Q: What chemical problem does this site pose for a binder?

A: The target, a cupin domain-containing protein from Pseudoclavibacter alba, presents oily side chains mixed with loop backbone and charged groups, many of them acidic. A binder has to cover the oily parts without burying polar atoms that have no partner. All structures and effects on binding here are computed by a model, not measured.

Q: These are the starting sequences.

Target: MMILTKHETLGTDKSGVRMQLIADASQTGGTATLQRVFLASNEPGASPHVHAYSFEAFFLQNGSMFFLEGECINEVRAGDVVLVPPGVHHAFAAGPCGAEANIVLTPGVERFDYFRLLAEVMEGRRPVGQLKEAGYIYDNVLVESANWEHFLLDHAITGERTEQM

Binder, a 90-residue minibinder with four helices: NGEREKFTKAFLKKFAKALAELVAELRKYTDAERVDEIAKILQEIVETDDPKTTAKLKKRLEKIVKSSGNPEKIAAALRKFFRQMAGIFI

Computed backbone of the complex, before any changes:
């Protein structure tokens, strides 16, 4: 039995996304990668992307998310579970009151450095060009979805924060 | 390997599209010289791996934004650009 009680946290109360890094693939013998995500209201969250290697499960713990899977967009709420097979394009954004979800990838991908890199890029400490090979290295390939882009605009889900740049 | 290069090409294609959208938006709020300088700075940022160079370029970018007639609108456009390139905004 392993009890994990303290987690590295990326983002702050003032950012639209906070993430707890629970266990990377190396900590589970390659079996799983575990994290939590917290989205503020109005946060566009994760852009459309795909994992080629791992099955991904989202366990909604609080609030709601708008979730793109393939071409379909649904609102999922606390108590719901979203299952995303490998190869399936997906995205998620905050519902009206924000959201919290536990996320499991199985098999695991050694990917916490990807999230650390994203945080540093967003804070202006690293060049965005360091993301050039992220899709290859971390099995996280950004894709396009006009349907998702229109949905975010129609619902004014922008992530705009007047004290942020 | 060919898979690695495929991902780099996809990233650069996404960068070019996001930059074009940014340029079009910025033209609404500032002059052509500032738009061109912002685009040049962002091109340099994507090409460098050096954090010190990035910090210098970011300071130049902030100076241009603050000296513009519409700093809030330009800052908002830049935040959208970085969200497009990063995929998730931690």
């Amino acid at each position: 039995m392993m009890i994990l009680t303290k987690h590295e946290t990326l983002g702050t109360d003032k950012s639209g996304v906070r993430m707890q890094l629970i266990a990377d693939a190396s900590q589970t013998g390659g079996t799983a990668t575990l994290q939590r995500v917290f989205l503020a209201s109005n946060e566009p969250g994760a852009s459309p992307h795909v994992h080629a290697y791992s099955f991904e499960a989202f366990f909604l713990q609080n609030g709601s998310m708008f979730f793109l899977e393939g071409e379909c967009i649904n609102e999922v709420r606390a108590g719901d579970v979203v299952l995303v097979p490998p190869g399936v394009h997906h995205a998620f954004a905050a519902g009206p009151c924000g959201a919290e979800a536990n996320i499991v990838l199985t098999p695991g991908v050694e990917r916490f450095d990807y999230f650390r890199l994203l945080a540093e890029v967003m804070e202006g400490r690293r060049p965005v060009g360091q993301l050039k090979e992220a899709g290859y290295i971390y099995d996280n390939v950004l894709v396009e979805s006009a349907n998702w882009e229109h949905f975010l605009l129609d619902h004014a889900i922008t992530g705009e924060r007047t004290e942020q740049m | 390997n060919g898979e690695r290069e495929k991902f780099t090409k996809a990233f650069l294609k996404k960068f070019a599209k996001a930059l074009a959208e940014l340029v079009a938006e910025l033209r609404k709020y500032t002059d052509a010289e500032r738009v061109d300088e912002i685009a040049k700075i962002l091109q340099e940022i994507v090409e460098t791996d050096d954090p010190k160079t990035t910090a210098k370029l970011k300071k130049r970018l902030e100076k241009i934004v603050k000296s513009s007639g519409n700093p809030e609108k330009i800052a908002a456009a830049l935040r959208k650009f970085f969200r497009q390139m990063a995929g998730i905004f931690i």

Each step alters the parent, meaning the best design so far. The first is E3M+K17R+K58F. The binder's E3 rests on the target's Y136, K17 forms a salt bridge with E144, and K58 lies against G124 while hydrogen bonding to the backbone of E123. What happens?

A: By the model, this variant is far less likely to bind, so the parent stays. It has no reliable placement on the target. Phenylalanine cannot donate the hydrogen bond that K58 makes, which may matter, but the three substitutions cannot be judged separately.

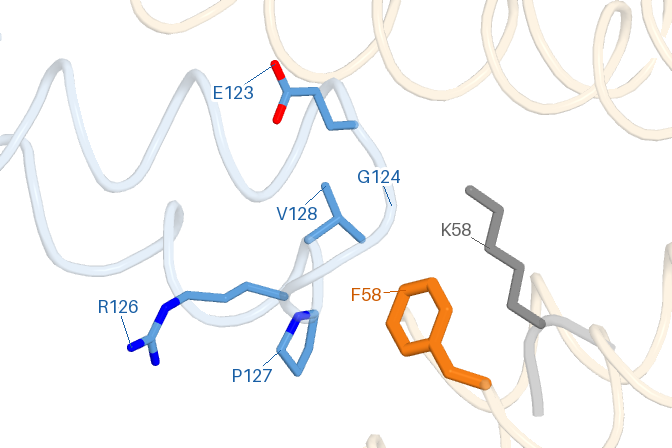
K58F beside target E123, G124 and P127, with the old side chain gray, the new one orange and target residues blue. In every panel, a dashed line is a polar contact in that particular model; some don't hold up in repeat predictions, and the text doesn't count them.

Q: What about E3D alone, shortening the helix 1 acid that rests on the target's Y136?

A: The predicted chance of binding is about the same, and the parent is kept. D3 still reaches Y136, so the extra methylene of glutamate seems unnecessary.

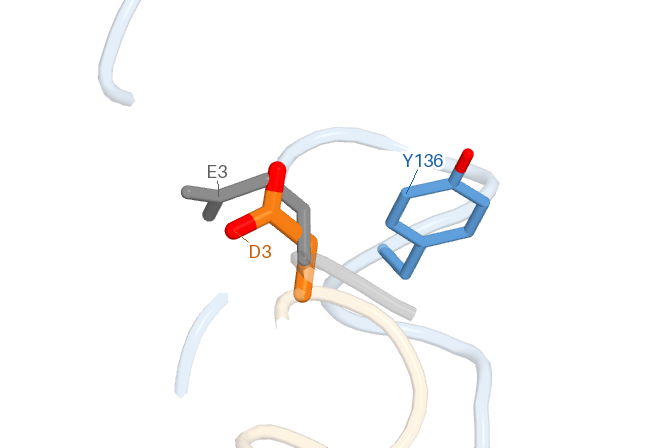
E3D next to the target's Y136.

Q: In helix 4, R79 lies against the target's Q164 and M165 and hydrogen bonds to the Q164 backbone. How does R79A fare?

A: The model finds it less likely to bind, and it is dropped. No dependable pose emerges. Alanine has neither arginine's reach nor its hydrogen bond donors, so a hold near the target's C-terminus is probably lost.

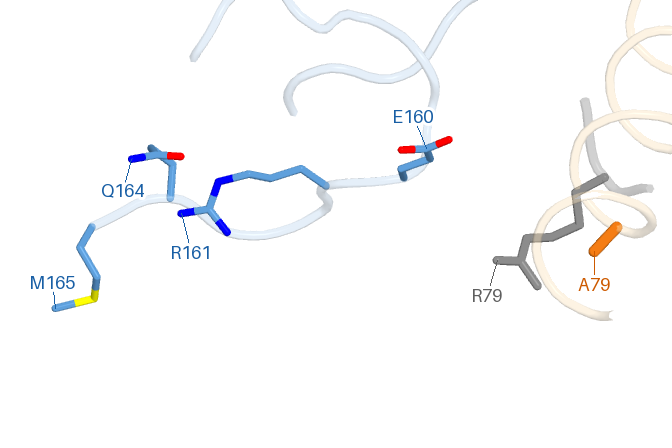
R79A with target E160, R161, Q164 and M165.

Q: A86, also in helix 4, only grazes the target's Y114, L118, M122, L131 and L142. What does A86V do?

A: It makes the design more likely to bind, by the model, and becomes the parent. V86 packs against L118 and M122, suggesting that its added methyl groups fill hydrophobic space that alanine leaves open. Elsewhere, the binder's K80 gains a salt bridge to the target's E149, while F11, I45 and M85 give up contacts along the target's P127 to G129.

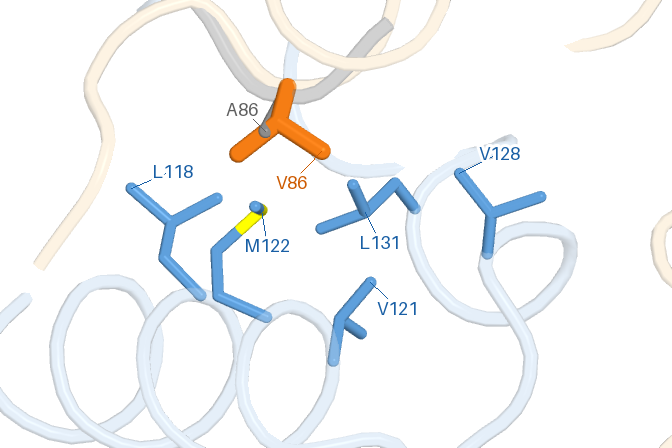
A86V among target L118, M122 and L131.

Q: Next is D49E+D50L+V86I. The binder's loop residues D49 and D50 both brush the target's P127, D49 also brushes Q130, and V86 sits against L118 and M122.

A: Binding becomes much less likely in the prediction, and the parent stands. The model cannot place this variant with confidence. Isoleucine might crowd the space that valine fits, or the loop substitutions might disturb the binder's shape; this step cannot tell which.

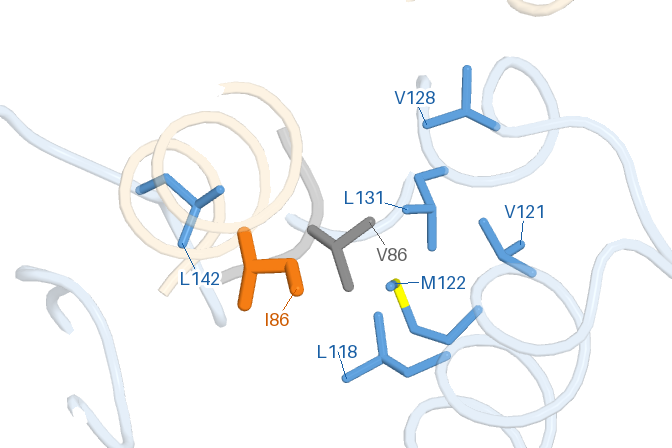
V86I, laid onto the parent's pose, among target L118, M122 and L131.

Q: T54 in helix 3 leans on the target's P127. What comes of T54D?

A: The model rates it more likely to bind, so it is carried forward with A86V. D54 still leans on P127, while the binder's N1 and V46 lose their contacts with the target's Y136 and V128. An acid might suit the neighborhood of the target's R126, but no salt bridge appears, and the contacts leave the gain unexplained.

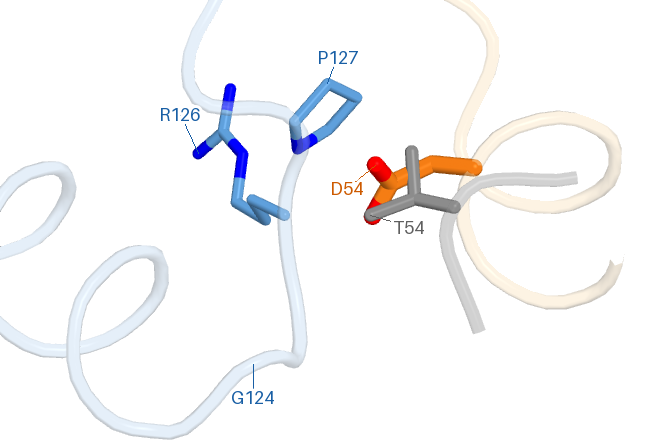
T54D near target G124, R126 and P127.

Q: F7Q replaces a helix 1 ring that covers the target's G135, Y136 and V141 with an amide. What follows?

A: The modelled likelihood of binding hardly moves, and the parent remains. Q7 covers the same residues, so an aromatic ring appears optional here. The binder's K17 switches from the target's E144 to E149, and T8 leaves the target's K132.

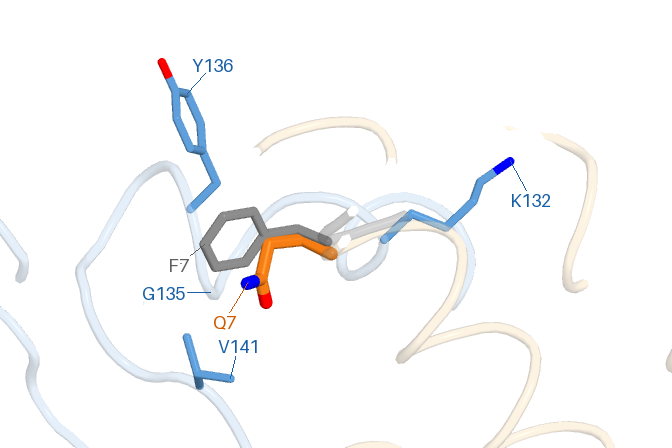
F7Q against target G135, Y136 and V141.

Q: Further along helix 1, K14 lies on the target's L142. And K14N?

A: This one is less likely to bind, by the model, and is set aside. N14 still touches L142, but the binder's I88 and I90 lose the target's A46 and L10, and its salt bridges rearrange. Lysine's long carbon chain may cover leucine better than a short amide does, and its charge may suit the acids nearby.

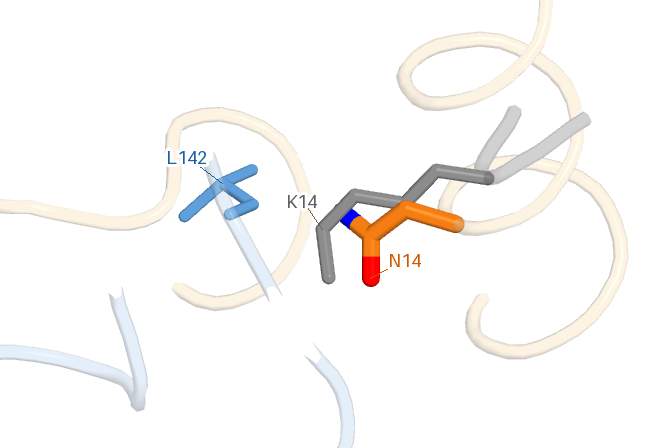
K14N beside the target's L142.

Q: The binder's K17 packs against the target's E144 and pairs with its charge. What does K17R do by itself?

A: The prediction is essentially unchanged, so lysine stays. R17 makes the same packing contact and salt bridge, as if either long, positive side chain will serve.

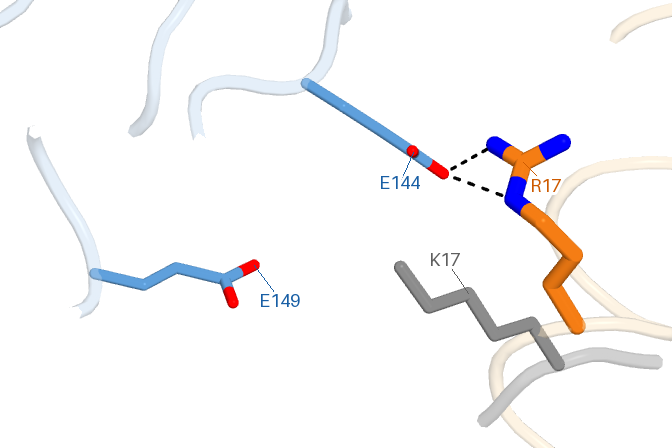
K17R with target E144 and E149.

Q: E3L puts a hydrophobic side chain where the binder's glutamate meets the target's Y136. Does that matter?

A: It is about as likely to bind as the parent, by the model, and is not adopted. L3 rests on Y136 too, while the binder's I90 loses the target's M19. With glutamate, aspartate and leucine faring alike, position 3 seems indifferent to charge.

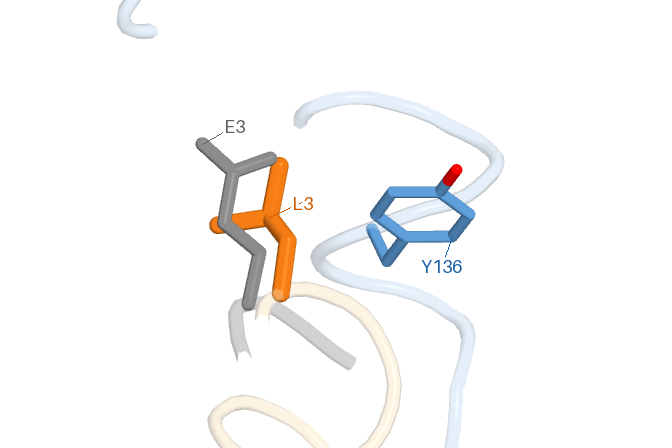
E3L next to the target's Y136.

Q: Now P51W+G87N+I90M. P51 in helix 3 skims the target's R125 and P127. In the binder's tail, G87 hydrogen bonds through its backbone to S47, and I90 nestles among L10, M19, F115 and A119.

A: The model judges this far less likely to bind, and the parent is retained. The pose shifts. W51 packs on the target's R126 and P127, N87 bonds to E43 in place of S47, and M90 touches V17, M19 and G45, away from L10, F115 and A119. Displacement of the tail is a plausible cause, though no single substitution can be blamed.

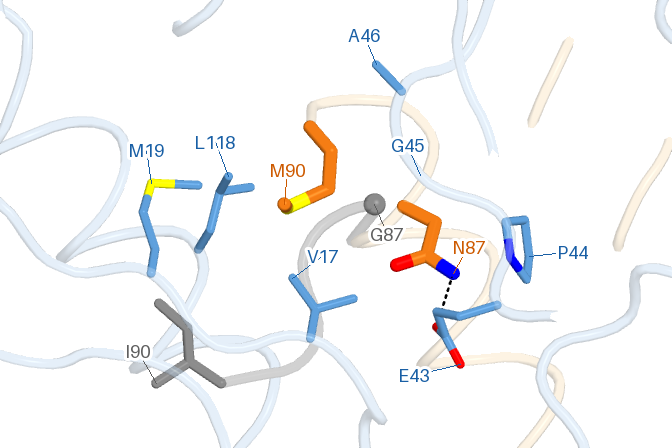
I90M and G87N, with the old binder laid onto the new pose, near target V17, M19, E43 and G45.

Q: How about K17Q+P51F+I90R? In the parent, K17 pairs with the target's E144, P51 skims R125 and P127, and I90 occupies that same hydrophobic pocket.

A: Predicted binding is again much less likely, and the variant is discarded. No trustworthy pose is found. Putting arginine's charge among oily residues would be costly, and glutamine cannot form a salt bridge, but these remain guesses when three positions change together.

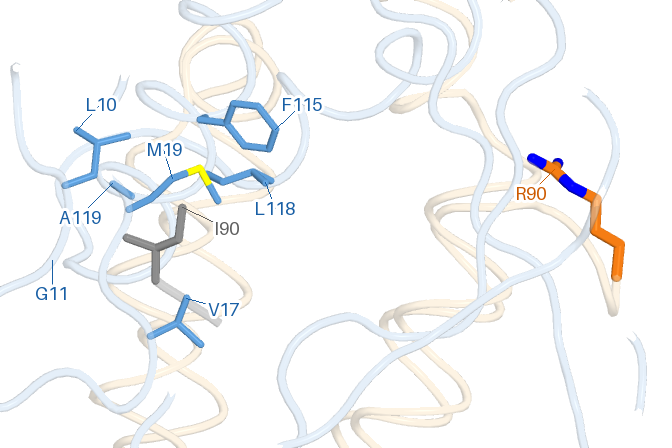
I90R, laid onto the parent's pose, among target L10, M19, F115 and A119.

Q: In the current parent, D49 packs against the target's Q130 and makes a backbone hydrogen bond with it. What is the effect of D49A?

A: It leaves the design less likely to bind, by the model, so aspartate stays. The hydrogen bond survives, but the packing goes and the pose moves. The binder's G87 loses its backbone-to-backbone bond with the target's S47, and T8 and K14 lose K132 and L142, despite new salt bridges elsewhere. The aspartate may help set the loop's position.

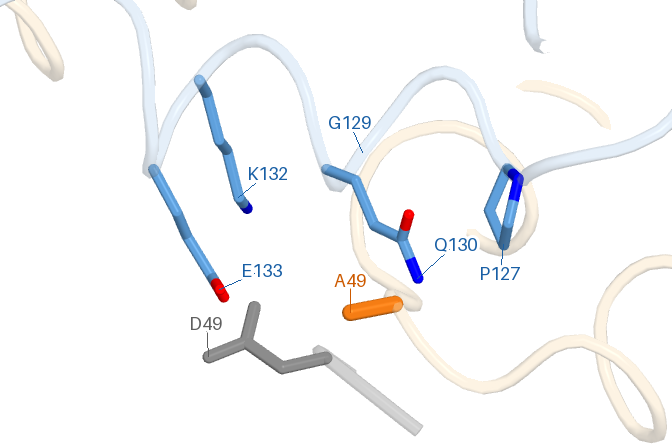
D49A near target P127, G129 and Q130.

Q: R4 in helix 1 packs on the target's E133 and Y136, with a salt bridge to E133. What about R4A?

A: The model sees no real difference in the chance of binding, and the parent carries on. A4 keeps only Y136, and the binder's I90 slips off the target's M19. The salt bridge seems to contribute little, perhaps because water competes for those charges.

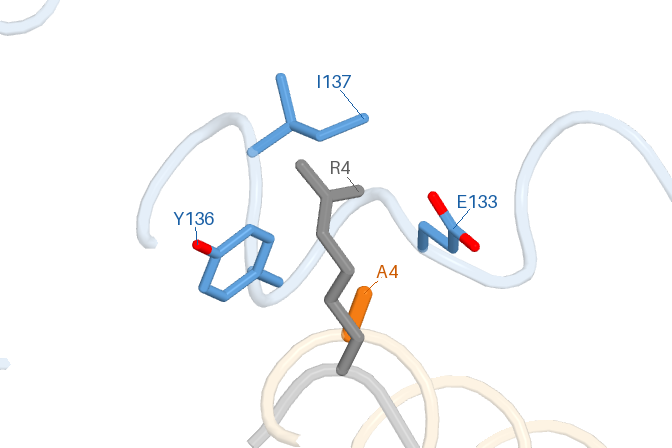
R4A with target E133, Y136 and I137.

Q: G87H adds a side chain where the binder's backbone hydrogen bonds to the target's S47. How does it do?

A: Binding is less likely, by the model, and glycine is kept. H87 bonds to the target's E43 instead of S47, the pose shifts, and the binder's I88 and I90 lose A46 and L10. The variant carrying N87 made the same exchange, which suggests that a side chain here prevents the two backbones from meeting.

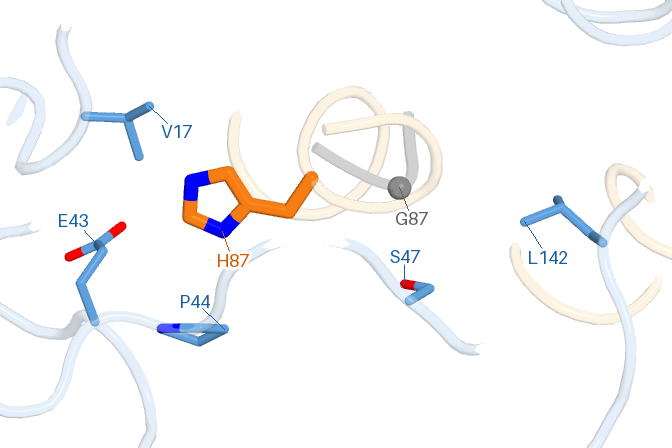
G87H near target E43, P44 and S47.

Q: Also in the tail, F89 now rests on the target's P44. What does F89L give?

A: The predicted odds of binding stay level, so the parent does not change. L89 lies against the target's M122 instead. A smaller hydrophobic side chain apparently finds comparable packing.

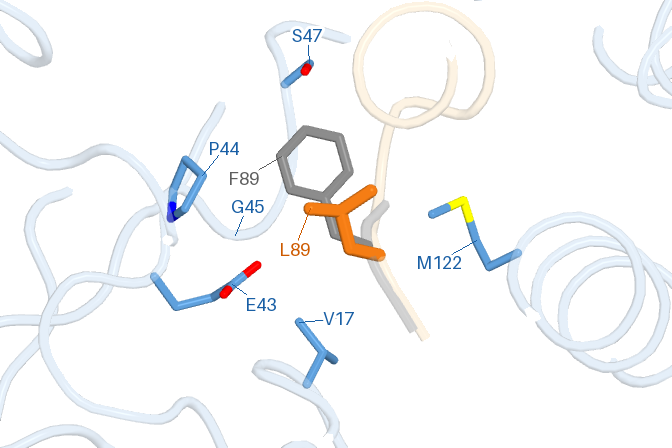
F89L with target P44, G45 and M122.

Q: Consider P51E+K80R+Q84R. P51 just brushes the target's R125 and P127, and in this parent neither K80 nor Q84, both in helix 4, has a consistent target contact.

A: Together they make the design more likely to bind, by the model, and it becomes the parent. R84 forms a salt bridge with the target's E144, R80 packs on L153, and E51 only skims R125, R126 and P127. The binder's K14 takes over from K17 at E144, and R83 gains a backbone hydrogen bond with the target's S47, while D49 loses its bond to Q130 and V86 leaves M122. Better charge matching may explain the gain, but the credit belongs to the set.

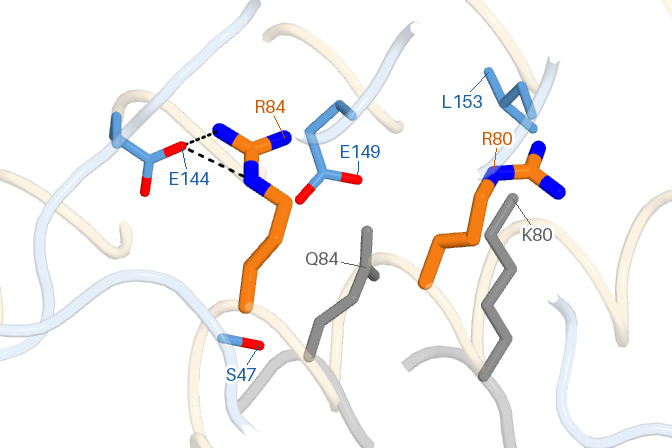
Q84R and K80R with target E144, E149 and L153.

Q: The binder's R4 still lies on the target's E133 and Y136 and pairs with E133. What happens with R4P?

A: The design becomes far less likely to bind in the model, and arginine stays. P4 hardly reaches the target's K132 and E133. The pose shifts, pulling the binder's E3 and F7 off Y136, and F7 off V141. Since alanine is tolerated here in an earlier parent, the probable cause is proline's constrained backbone distorting helix 1, more than the missing charge.

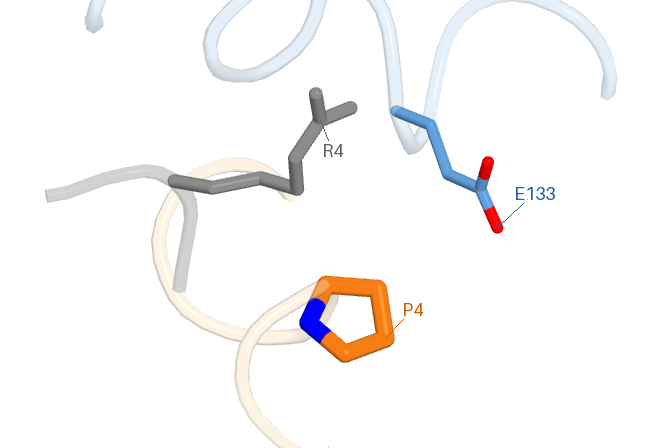
R4P, with the old binder laid onto the new pose, near the target's E133.

Q: Which design comes out best overall?

A: The one carrying P51E+T54D+K80R+Q84R+A86V. By the model, it is far more likely to bind than the starting design, and its interface is predicted with confidence.

Its sequence: NGEREKFTKAFLKKFAKALAELVAELRKYTDAERVDEIAKILQEIVETDDEKTDAKLKKRLEKIVKSSGNPEKIAAALRRFFRRMVGIFI

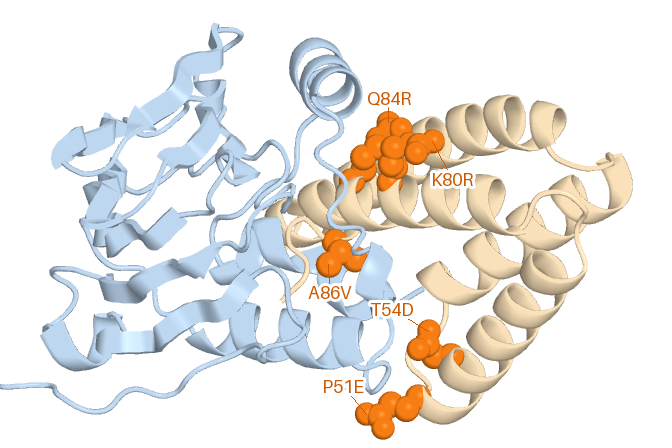
The whole final complex, with the target pale blue, the binder pale orange and side chains that differ from the start as orange spheres.

Q: So what does this target want from a binder?

A: The predictions favor a close hydrophobic fit at the end of helix 4 and along the tail. That means valine over alanine at binder position 86, finally against the target's L131, and glycine at 87 for backbone pairing with S47. In the best design, I88 covers the target's V17, G45 and A46, and I90 sits among L10, M19, F115, L118 and A119. Position 89 accepts phenylalanine or leucine.

Around that, they favor long, positive side chains facing the target's acids: K14 and R84 at E144, and R79 at E160. The binder's R83 also pairs with E43, though it is never varied, and R80 and R84 are supported only together with E51. Near the target's P127 to Q130, aspartate is preferred at binder positions 49 and 54. Helix 1 covers the target's Y136 and V141 with some latitude at positions 3, 4 and 7.

The predictions argue against proline at 4, a large side chain at 87, and shortening K14, D49 or R79. Replacing K58 or I90, or enlarging V86, also looks risky, although those substitutions appear only in combinations.